Side-chain swaps in an antibody Fv against a DUF3906 protein

The target, a DUF3906 domain-containing protein from Bacillota: MQWQEVRSIYPDQYVLLEILDSHTEDNIQFVDEVALVRAIQDPDEATKELLKCKNNNIVYHTGQEKISIELRKKPLYRSR

The starting Fv: VH: QVQLQQSGAELVRPGTSVKVSCKASGYTFTHYSIEWIKQRPGQGLEWIGVIDPYDDSTNYNEKFRVKATLTADKSSSTAYMQLSSLTSDDSAVYFCARRDFAYWGQGTLVTVSA VL: DIVMTQAAPSVPVTPGESVSISCRSSKSLEDLFGFIWLFWFLQRPGQSPQVLIYRASNRHSGVPDRFSGSGSGTAFTLRISRVEAEDVGVYYCMQSFSGPRTFGSGTRLEIK

The predicted pose of the binder on its target:
Amino acid sequence: MQWQEVRSIYPDQYVLLEILDSHTEDNIQFVDEVALVRAIQDPDEATKELLKCKNNNIVYHTGQEKISIELRKKPLYRSR
Amino acid sequence: QVQLQQSGAELVRPGTSVKVSCKASGYTFTHYSIEWIKQRPGQGLEWIGVIDPYDDSTNYNEKFRVKATLTADKSSSTAYMQLSSLTSDDSAVYFCARRDFAYWGQGTLVTVSA
Amino acid sequence: DIVMTQAAPSVPVTPGESVSISCRSSKSLEDLFGFIWLFWFLQRPGQSPQVLIYRASNRHSGVPDRFSGSGSGTAFTLRISRVEAEDVGVYYCMQSFSGPRTFGSGTRLEIK
Repeated sequence: MQWQEVRSIYPDQYVLLEILDSHTEDNIQFVDEVALVRAIQDPDEATKELLKCKNNNIVYHTGQEKISIELRKKPLYRSR
Repeated sequence: QVQLQQSGAELVRPGTSVKVSCKASGYTFTHYSIEWIKQRPGQGLEWIGVIDPYDDSTNYNEKFRVKATLTADKSSSTAYMQLSSLTSDDSAVYFCARRDFAYWGQGTLVTVSA
Repeated sequence: DIVMTQAAPSVPVTPGESVSISCRSSKSLEDLFGFIWLFWFLQRPGQSPQVLIYRASNRHSGVPDRFSGSGSGTAFTLRISRVEAEDVGVYYCMQSFSGPRTFGSGTRLEIK
């Protein structure tokens, strides 16, 4: 489903998702399609779930208009 | 315009059960979980548990896990709390509230009297 | 369970003056995303609690701007400036960060 559909199902709430489709622009992954795994009632649980996420699972808050993930494959340095 | 309307006061005997209702209006019922809170006279507030009417999932305060059963009926936009094996310690006002705690029901007085 | 402590059971105030109500938690209420899961409620006699502040510092819609919340970590303050007669009642803090929601024992605001 689309992220906006998840936001209408669970306004202003933490959710556990599986990323199904995304695109990258300027080293930022924008998530286009997800599977809604479940809502997460407790913010502490949301933190714990995020820290153990594997594969394409993420935890996100539906207050955010878009899902964007900064991709960092290498450190970027100017000089130091 | 969001409203949670609770059922009326209950006077019941020890050892029986009671079911309190909480009817939601003014928003989409399945979008927000319903929280249940106990307040004994002249005392503070105690959280009972939460039900998500989207998938009927529940989470309970361990103190109430065997005392309370939370259910929801999507077709009537109504949440329910059943209290079992009533004792005088269960005499209280019981509130329902939306997950954001911005909207509360008016409270339901339950009195357990021998 | 997170213990919420409101050390003052009551606070007297003269109308027009300011008051602060304190609340402490036994554990930090800040999540990994930077949100602080603390609420302030007012309960007037015979009424349901009404939310004043959510996420520690955000005033709920329709709440006068003389109410403000502040704090971080484990220490939180509700400030009421220019206290009015309608402000009397019991003020509760509550955490929704972890485990069962837990409330402070309440602080009664009394007009002198």

In the starting model, the heavy chain covered target Ser8 through Gln13 and reached Gln41. The light chain met target Tyr14 on a strand, Asp42 in a loop, and a helix bearing Pro43, Asp44, Thr47 and Leu50. Numbering runs sequentially along each chain. All structures and outcomes here came from prediction, with no assay behind them.

The first mutant was light S98W, in CDR-L3, where the serine hydrogen-bonded to target Asp44 and packed against it. From what the model said, the swap likely diminished binding greatly. No reliable pose emerged, perhaps because an indole was too bulky for this spot.

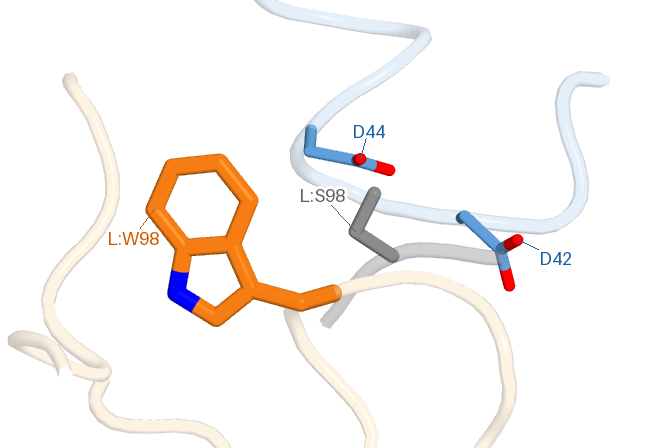
Light S98W beside target Asp42 and Asp44, with the old side chain gray, the new one orange and target residues blue. Throughout, dashed lines are the polar contacts of just the one model drawn; the text follows the consensus of the predictions, so the two can differ.

Light K27R, R55N and F97D came together. Lys27 had formed a salt bridge with target Asp44, Arg55 had grazed target Asp12, and Phe97 had lain against target Pro43 and Asp44. The trio was predicted to make a far looser binder than the running best. The model could not place it with confidence. A carboxylate beside Asp44 was a plausible culprit, though it was never tested alone.

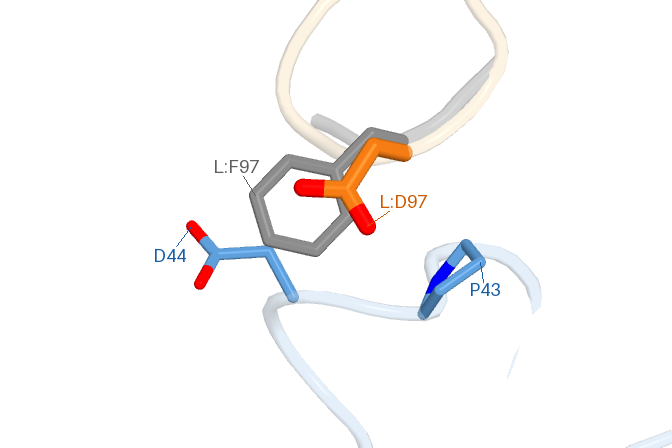
Light F97D, laid onto the earlier design's pose, with target Pro43 and Asp44.

Heavy Y54A was combined with light F35L and F97L. Tyr54 had rested on target Ile9 and Tyr10, Phe35 had brushed target Tyr14, and Phe97 had covered Pro43 and Asp44. This mutant was predicted to bind less avidly than the running best. Leu35 reached target His61 and Leu97 held Asp44, but Ala54 made no lasting contact. Hydrogen bonds from heavy Asp52 to Tyr10 and light Ser98 to Asp44 also vanished. Losing the tyrosine ring may have contributed.

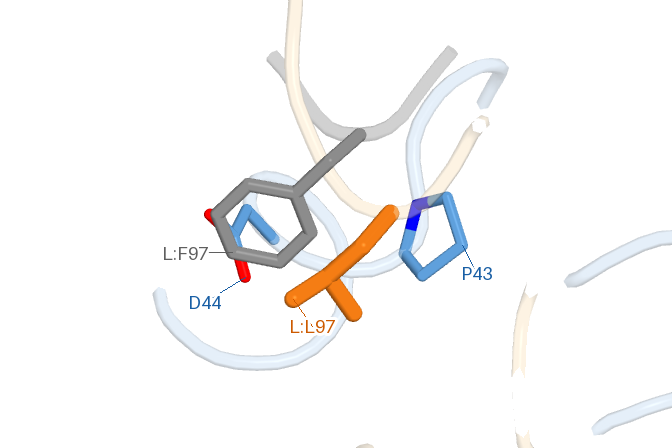
Light F97L with target Pro43 and Asp44.

Heavy Y54D alone replaced that CDR-H2 ring on target Ile9 and Tyr10. The predicted binding verdict was that it worsened. The aspartate only skimmed Tyr10, and heavy Asp52 again lost its hydrogen bond, although light Phe35 gained target His61. The ring probably both covered this nonpolar patch and steadied its neighbor's bond.

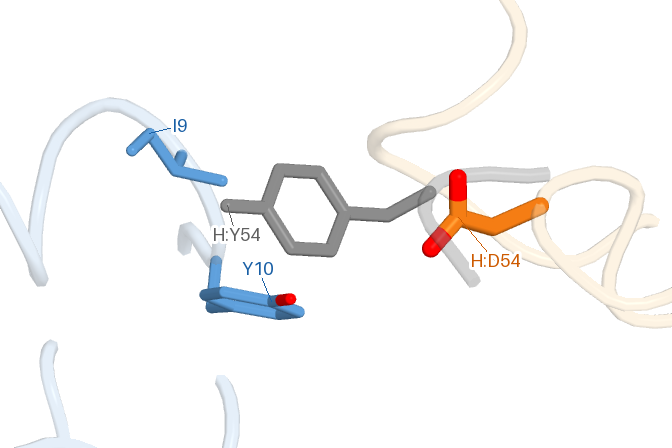
Heavy Y54D with target Ile9 and Tyr10.

Heavy V50G removed a CDR-H2 side chain that just reached target Gln41. The model suggested no real effect on binding. Glycine made no consistent contact, while the light Leu32 backbone gained a hydrogen bond to target Thr47. The valine had apparently contributed little.

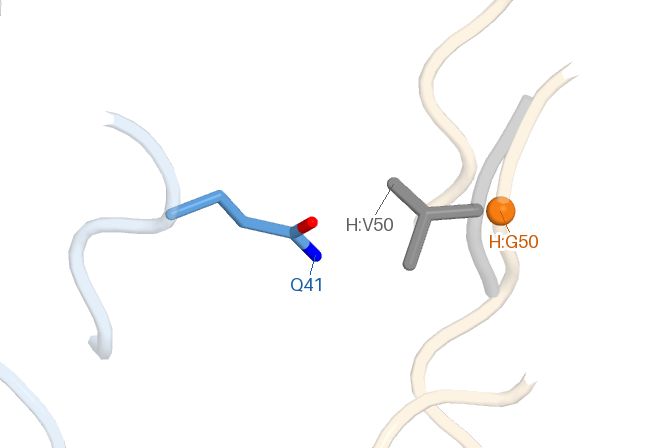
Heavy V50G with target Gln41.

Light S98N changed the serine hydrogen-bonded to target Asp44. It was predicted to make the binder looser than the running best. Asparagine touched Asp44 but formed no hydrogen bond. Taken with the tryptophan result, this suggested little room for a larger side chain.

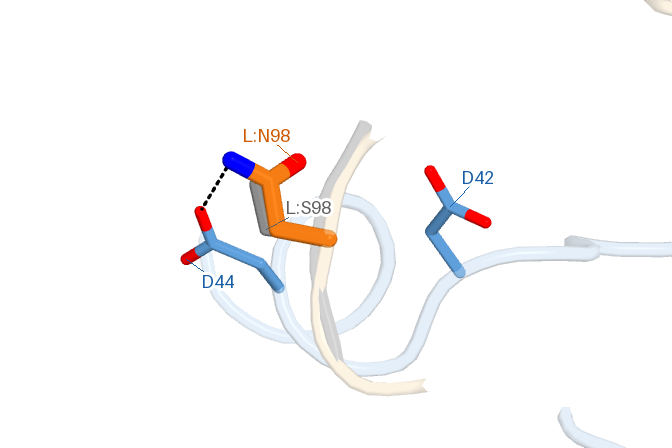
Light S98N with target Asp42 and Asp44.

Heavy D55K reversed a CDR-H2 charge at the fringe of target Tyr10. The mutant was expected to bind about as well as the running best. Lysine packed on Tyr10, and the light Leu32 backbone bonded to target Thr47. This edge position seemed indifferent to the sign of its charge.

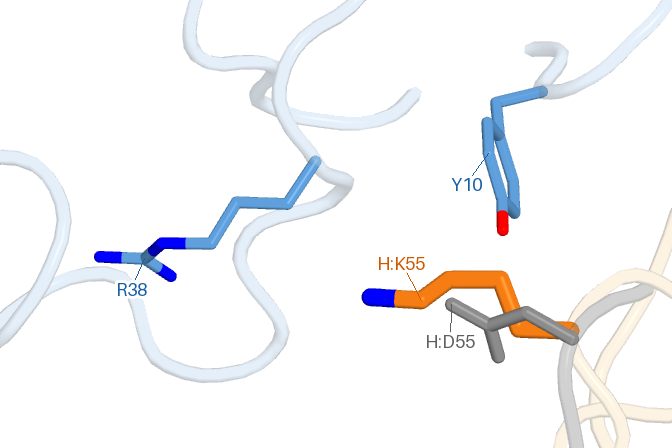
Heavy D55K with target Tyr10 and Arg38.

Light L32K replaced a CDR-L1 leucine lying against target Thr47. Predicted binding worsened. Lysine kept that contact and added a backbone hydrogen bond to Thr47, but its charge probably suited this largely nonpolar helix face poorly.

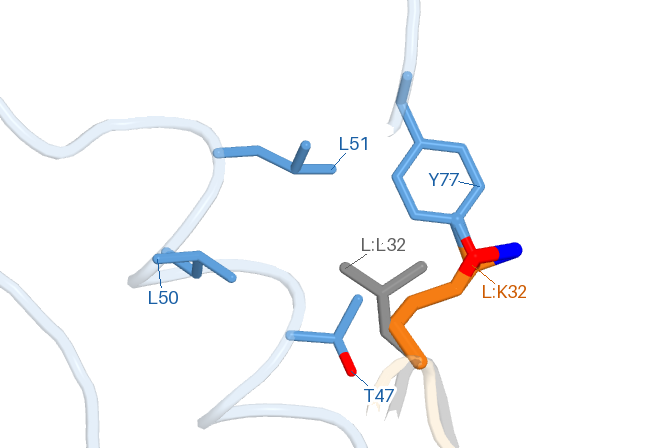
Light L32K with target Thr47, Leu50, Leu51 and Tyr77.

Light F97L was then tried by itself. The phenylalanine had packed on target Pro43 and Asp44, with a backbone-to-backbone hydrogen bond to the latter. According to the model, the swap likely enhanced binding, and it became the running best. Leucine preserved all of this, while light Ser98 stopped packing on Asp44. The contacts did not explain the gain, though leucine may simply have fitted better. The decline of the earlier triple mutant containing F97L thus probably came from its other swaps.

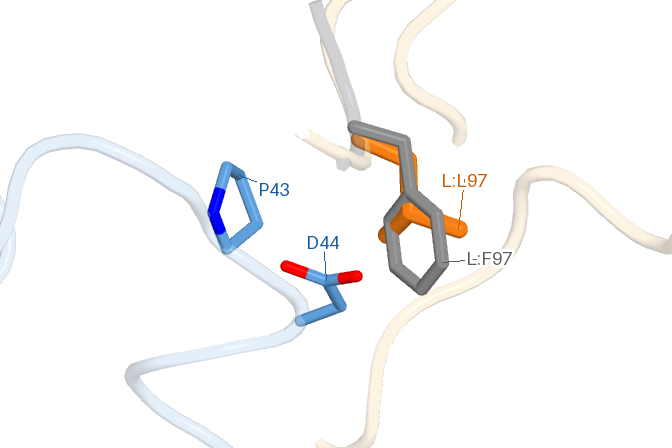
Light F97L with target Pro43 and Asp44.

Light D31N neutralized a CDR-L1 aspartate that hydrogen-bonded to target Tyr14 and touched Pro43. As modelled, this made a looser binder than the running best. Asparagine retained both contacts, and light Leu32 and Phe33 added contacts with target Thr47 and Ala46, respectively, so the decline had no evident structural cause.

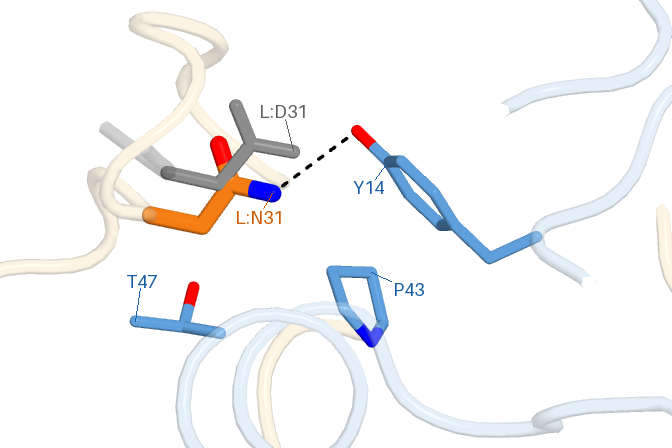
Light D31N with target Tyr14, Pro43 and Thr47.

Heavy V50Y and R99V accompanied the reversal light L97F. In the running best, Val50 touched target Gln41, Arg99 in CDR-H3 lay against target Gln13, and Leu97 covered Pro43 and Asp44. The mutant was predicted to bind far less avidly. Tyr50 and Phe97 kept their positions' contacts, but Val99 left Gln13 and only grazed Gln41. Giving up leucine presumably cost something, and losing arginine may have too, but the shares could not be separated.

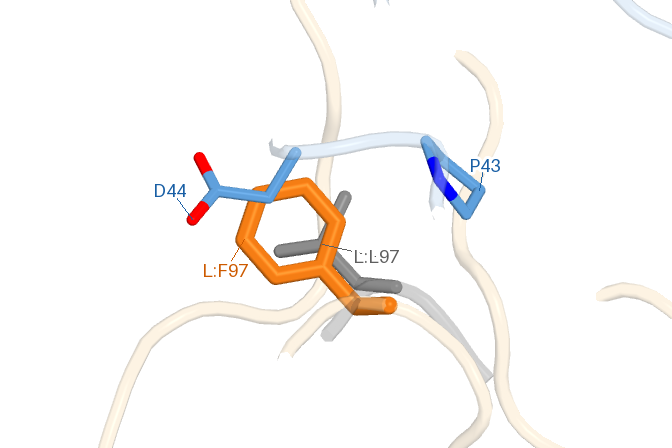
Light L97F with target Pro43 and Asp44.

Light L97V shortened the leucine over target Pro43 and Asp44. The computed verdict was worse binding. Valine kept the backbone hydrogen bond but packed on neither residue, and light Trp37 slipped off target Tyr14. Valine was probably too short to fill the space.

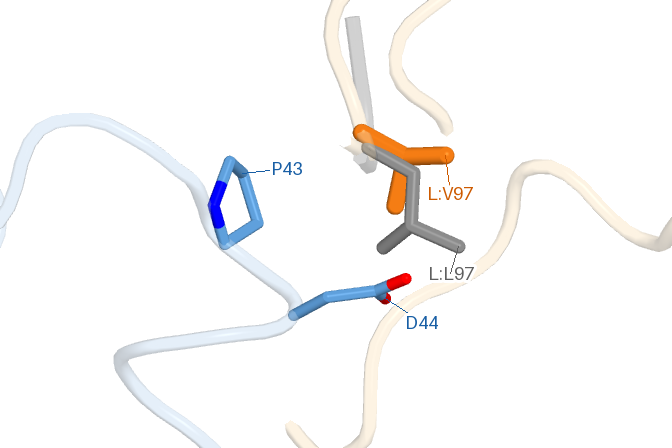
Light L97V with target Pro43 and Asp44.

Heavy R99Y replaced the arginine against target Gln13, which in the starting model had also bonded to the Pro11 and Asp12 backbone. By the model's account, binding likely diminished sharply. Tyrosine still touched Gln13 and bonded to the target Gln41 backbone, but heavy Ser33 lost its own bond to Gln41. A rigid, neutral ring was probably a poor substitute for a flexible, positive donor facing backbone carbonyls.

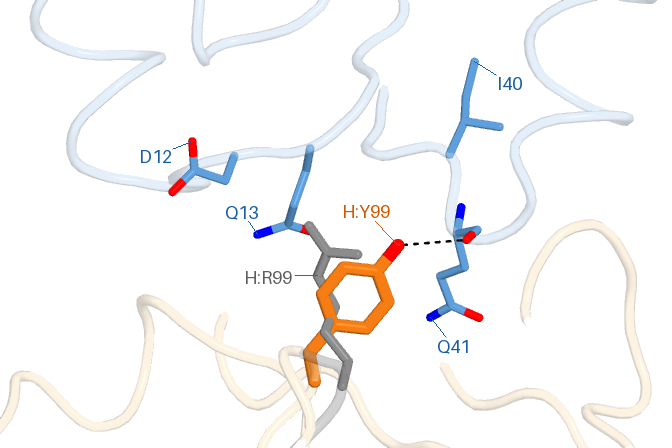
Heavy R99Y with target Asp12, Gln13, Ile40 and Gln41.

Heavy H31K changed a CDR-H1 histidine that bonded to the target Ser8 backbone and packed on Ser8 and Pro11. It was predicted to make a tighter binder and joined light Leu97 in the running best. Lysine kept the bond and the Pro11 contact, and heavy Arg99 regained its bond to the Pro11 backbone, although light Trp37 left Tyr14. A flexible cation may have suited the exposed carbonyls at this helix end.

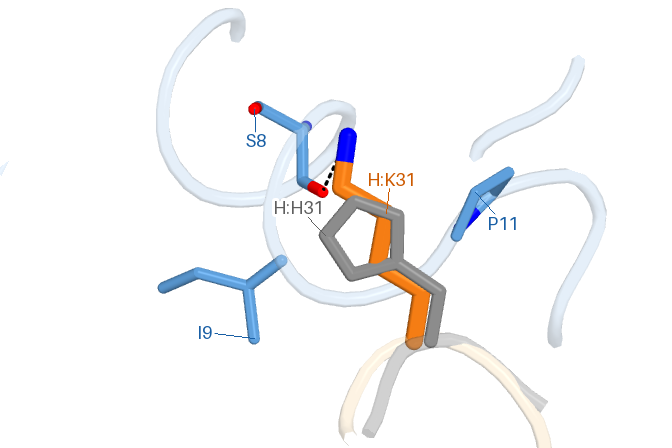
Heavy H31K with target Ser8, Ile9 and Pro11.

Light L32F enlarged the leucine on target Thr47. This mutant was expected to bind about as well as the running best. The ring spread across target Tyr14, Ala46, Thr47 and Leu50. The surface seemed to accept either nonpolar residue without rewarding extra coverage.

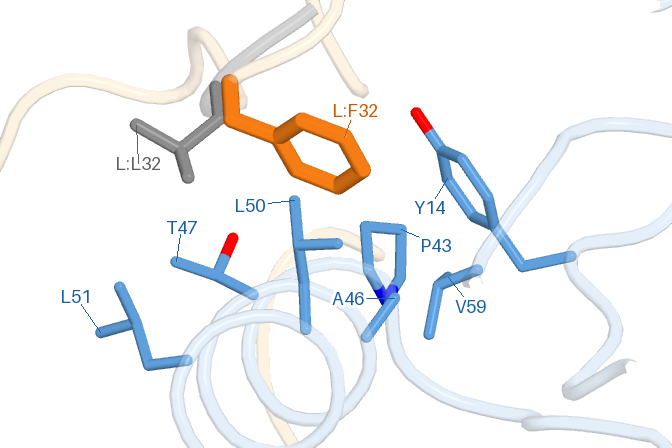
Light L32F with target Tyr14, Pro43, Ala46, Thr47, Leu50, Leu51 and Val59.

Heavy K31S came with light F35M and L97R. Lys31 had engaged target Ser8 and Pro11, Phe35 now rested on target His61, and Leu97 covered Pro43 and Asp44. Predicted binding worsened greatly. Ser31 bonded to the Ser8 and Ile9 backbone, Met35 kept His61, and Arg97 formed a salt bridge with Asp44 but left Pro43. The new polar bonds apparently could not offset giving up two favorable residues, though no swap was isolated.

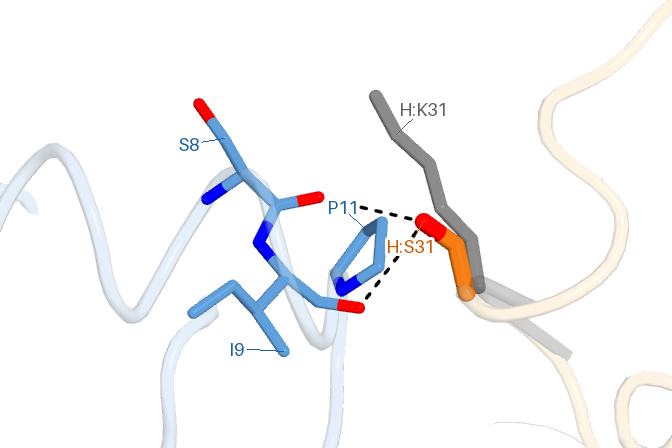
Heavy K31S with target Ser8, Ile9 and Pro11.

Heavy V50L was combined with light D31S and S98A. Val50 had grazed target Gln41, Asp31 had bonded to target Tyr14 and touched Pro43, and Ser98 had bonded to target Asp44. From what the model said, the set likely enhanced binding, and all three were kept. Leu50 packed on Gln41, which gained a hydrogen bond from heavy Asp52. Ser31 kept the Tyr14 bond, light Leu32 added a backbone bond to Tyr14 and contact with target Ala46, and Ala98 only brushed target Asp42 and Asp44. Smaller light-chain residues may have let the loops settle closer, but no single swap could be credited.

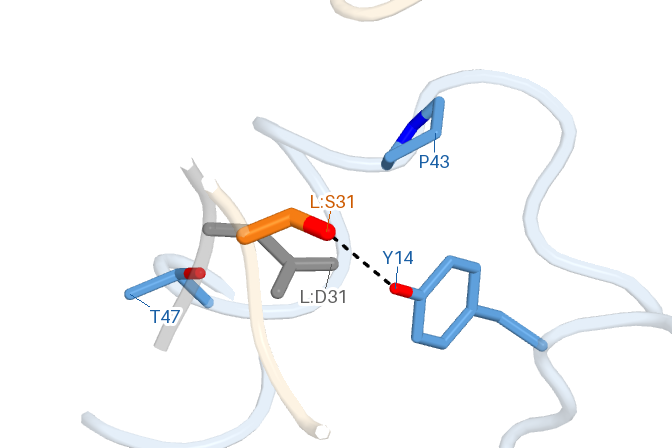
Light D31S with target Tyr14, Pro43 and Thr47.

That mutant was the best overall, carrying heavy H31K and V50L with light D31S, S98A and F97L. It had a confidently modelled interface and was predicted to bind far better than the start.

Its sequence: VH: QVQLQQSGAELVRPGTSVKVSCKASGYTFTKYSIEWIKQRPGQGLEWIGLIDPYDDSTNYNEKFRVKATLTADKSSSTAYMQLSSLTSDDSAVYFCARRDFAYWGQGTLVTVSA VL: DIVMTQAAPSVPVTPGESVSISCRSSKSLESLFGFIWLFWFLQRPGQSPQVLIYRASNRHSGVPDRFSGSGSGTAFTLRISRVEAEDVGVYYCMQSLAGPRTFGSGTRLEIK

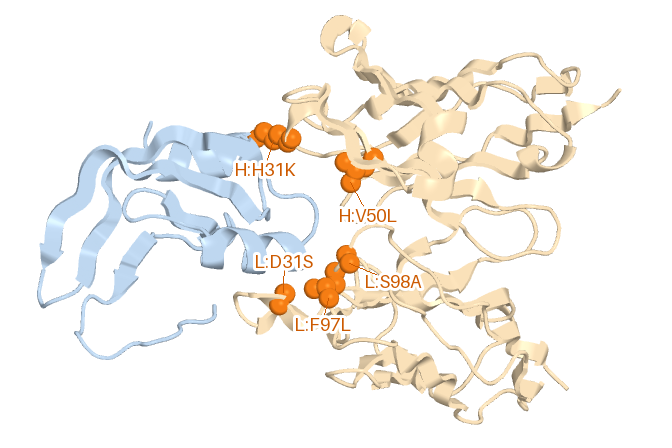
The final complex, with the target pale blue, the binder pale orange and side chains differing from the start as orange spheres.

On the heavy chain, the predictions favored lysine at 31 by the target Ser8 backbone, tyrosine at 54 over Ile9 and Tyr10, and arginine at 99 against Pro11 through Gln13. Heavy Ser33, Leu50 and Asp52 surrounded target Gln41, while heavy 55 tolerated either charge.

On the light chain, they favored leucine at 97 over target Pro43 and Asp44, a small residue at 98, and a nonpolar one at 32 against the helix. Serine at light 31 sufficed to hydrogen-bond to target Tyr14. Light Phe33 and Trp37 covered that tyrosine, and light Gly99 and Arg101 held target Asp42, although these four were never varied.

The predictions argued against removing heavy Tyr54 or Arg99, enlarging light 98, shortening light 97 to valine, and placing asparagine at light 31 or lysine at light 32. Charges at light 97 also looked unfavorable, though they were tried only in combinations. Added contacts alone were a poor guide to predicted binding.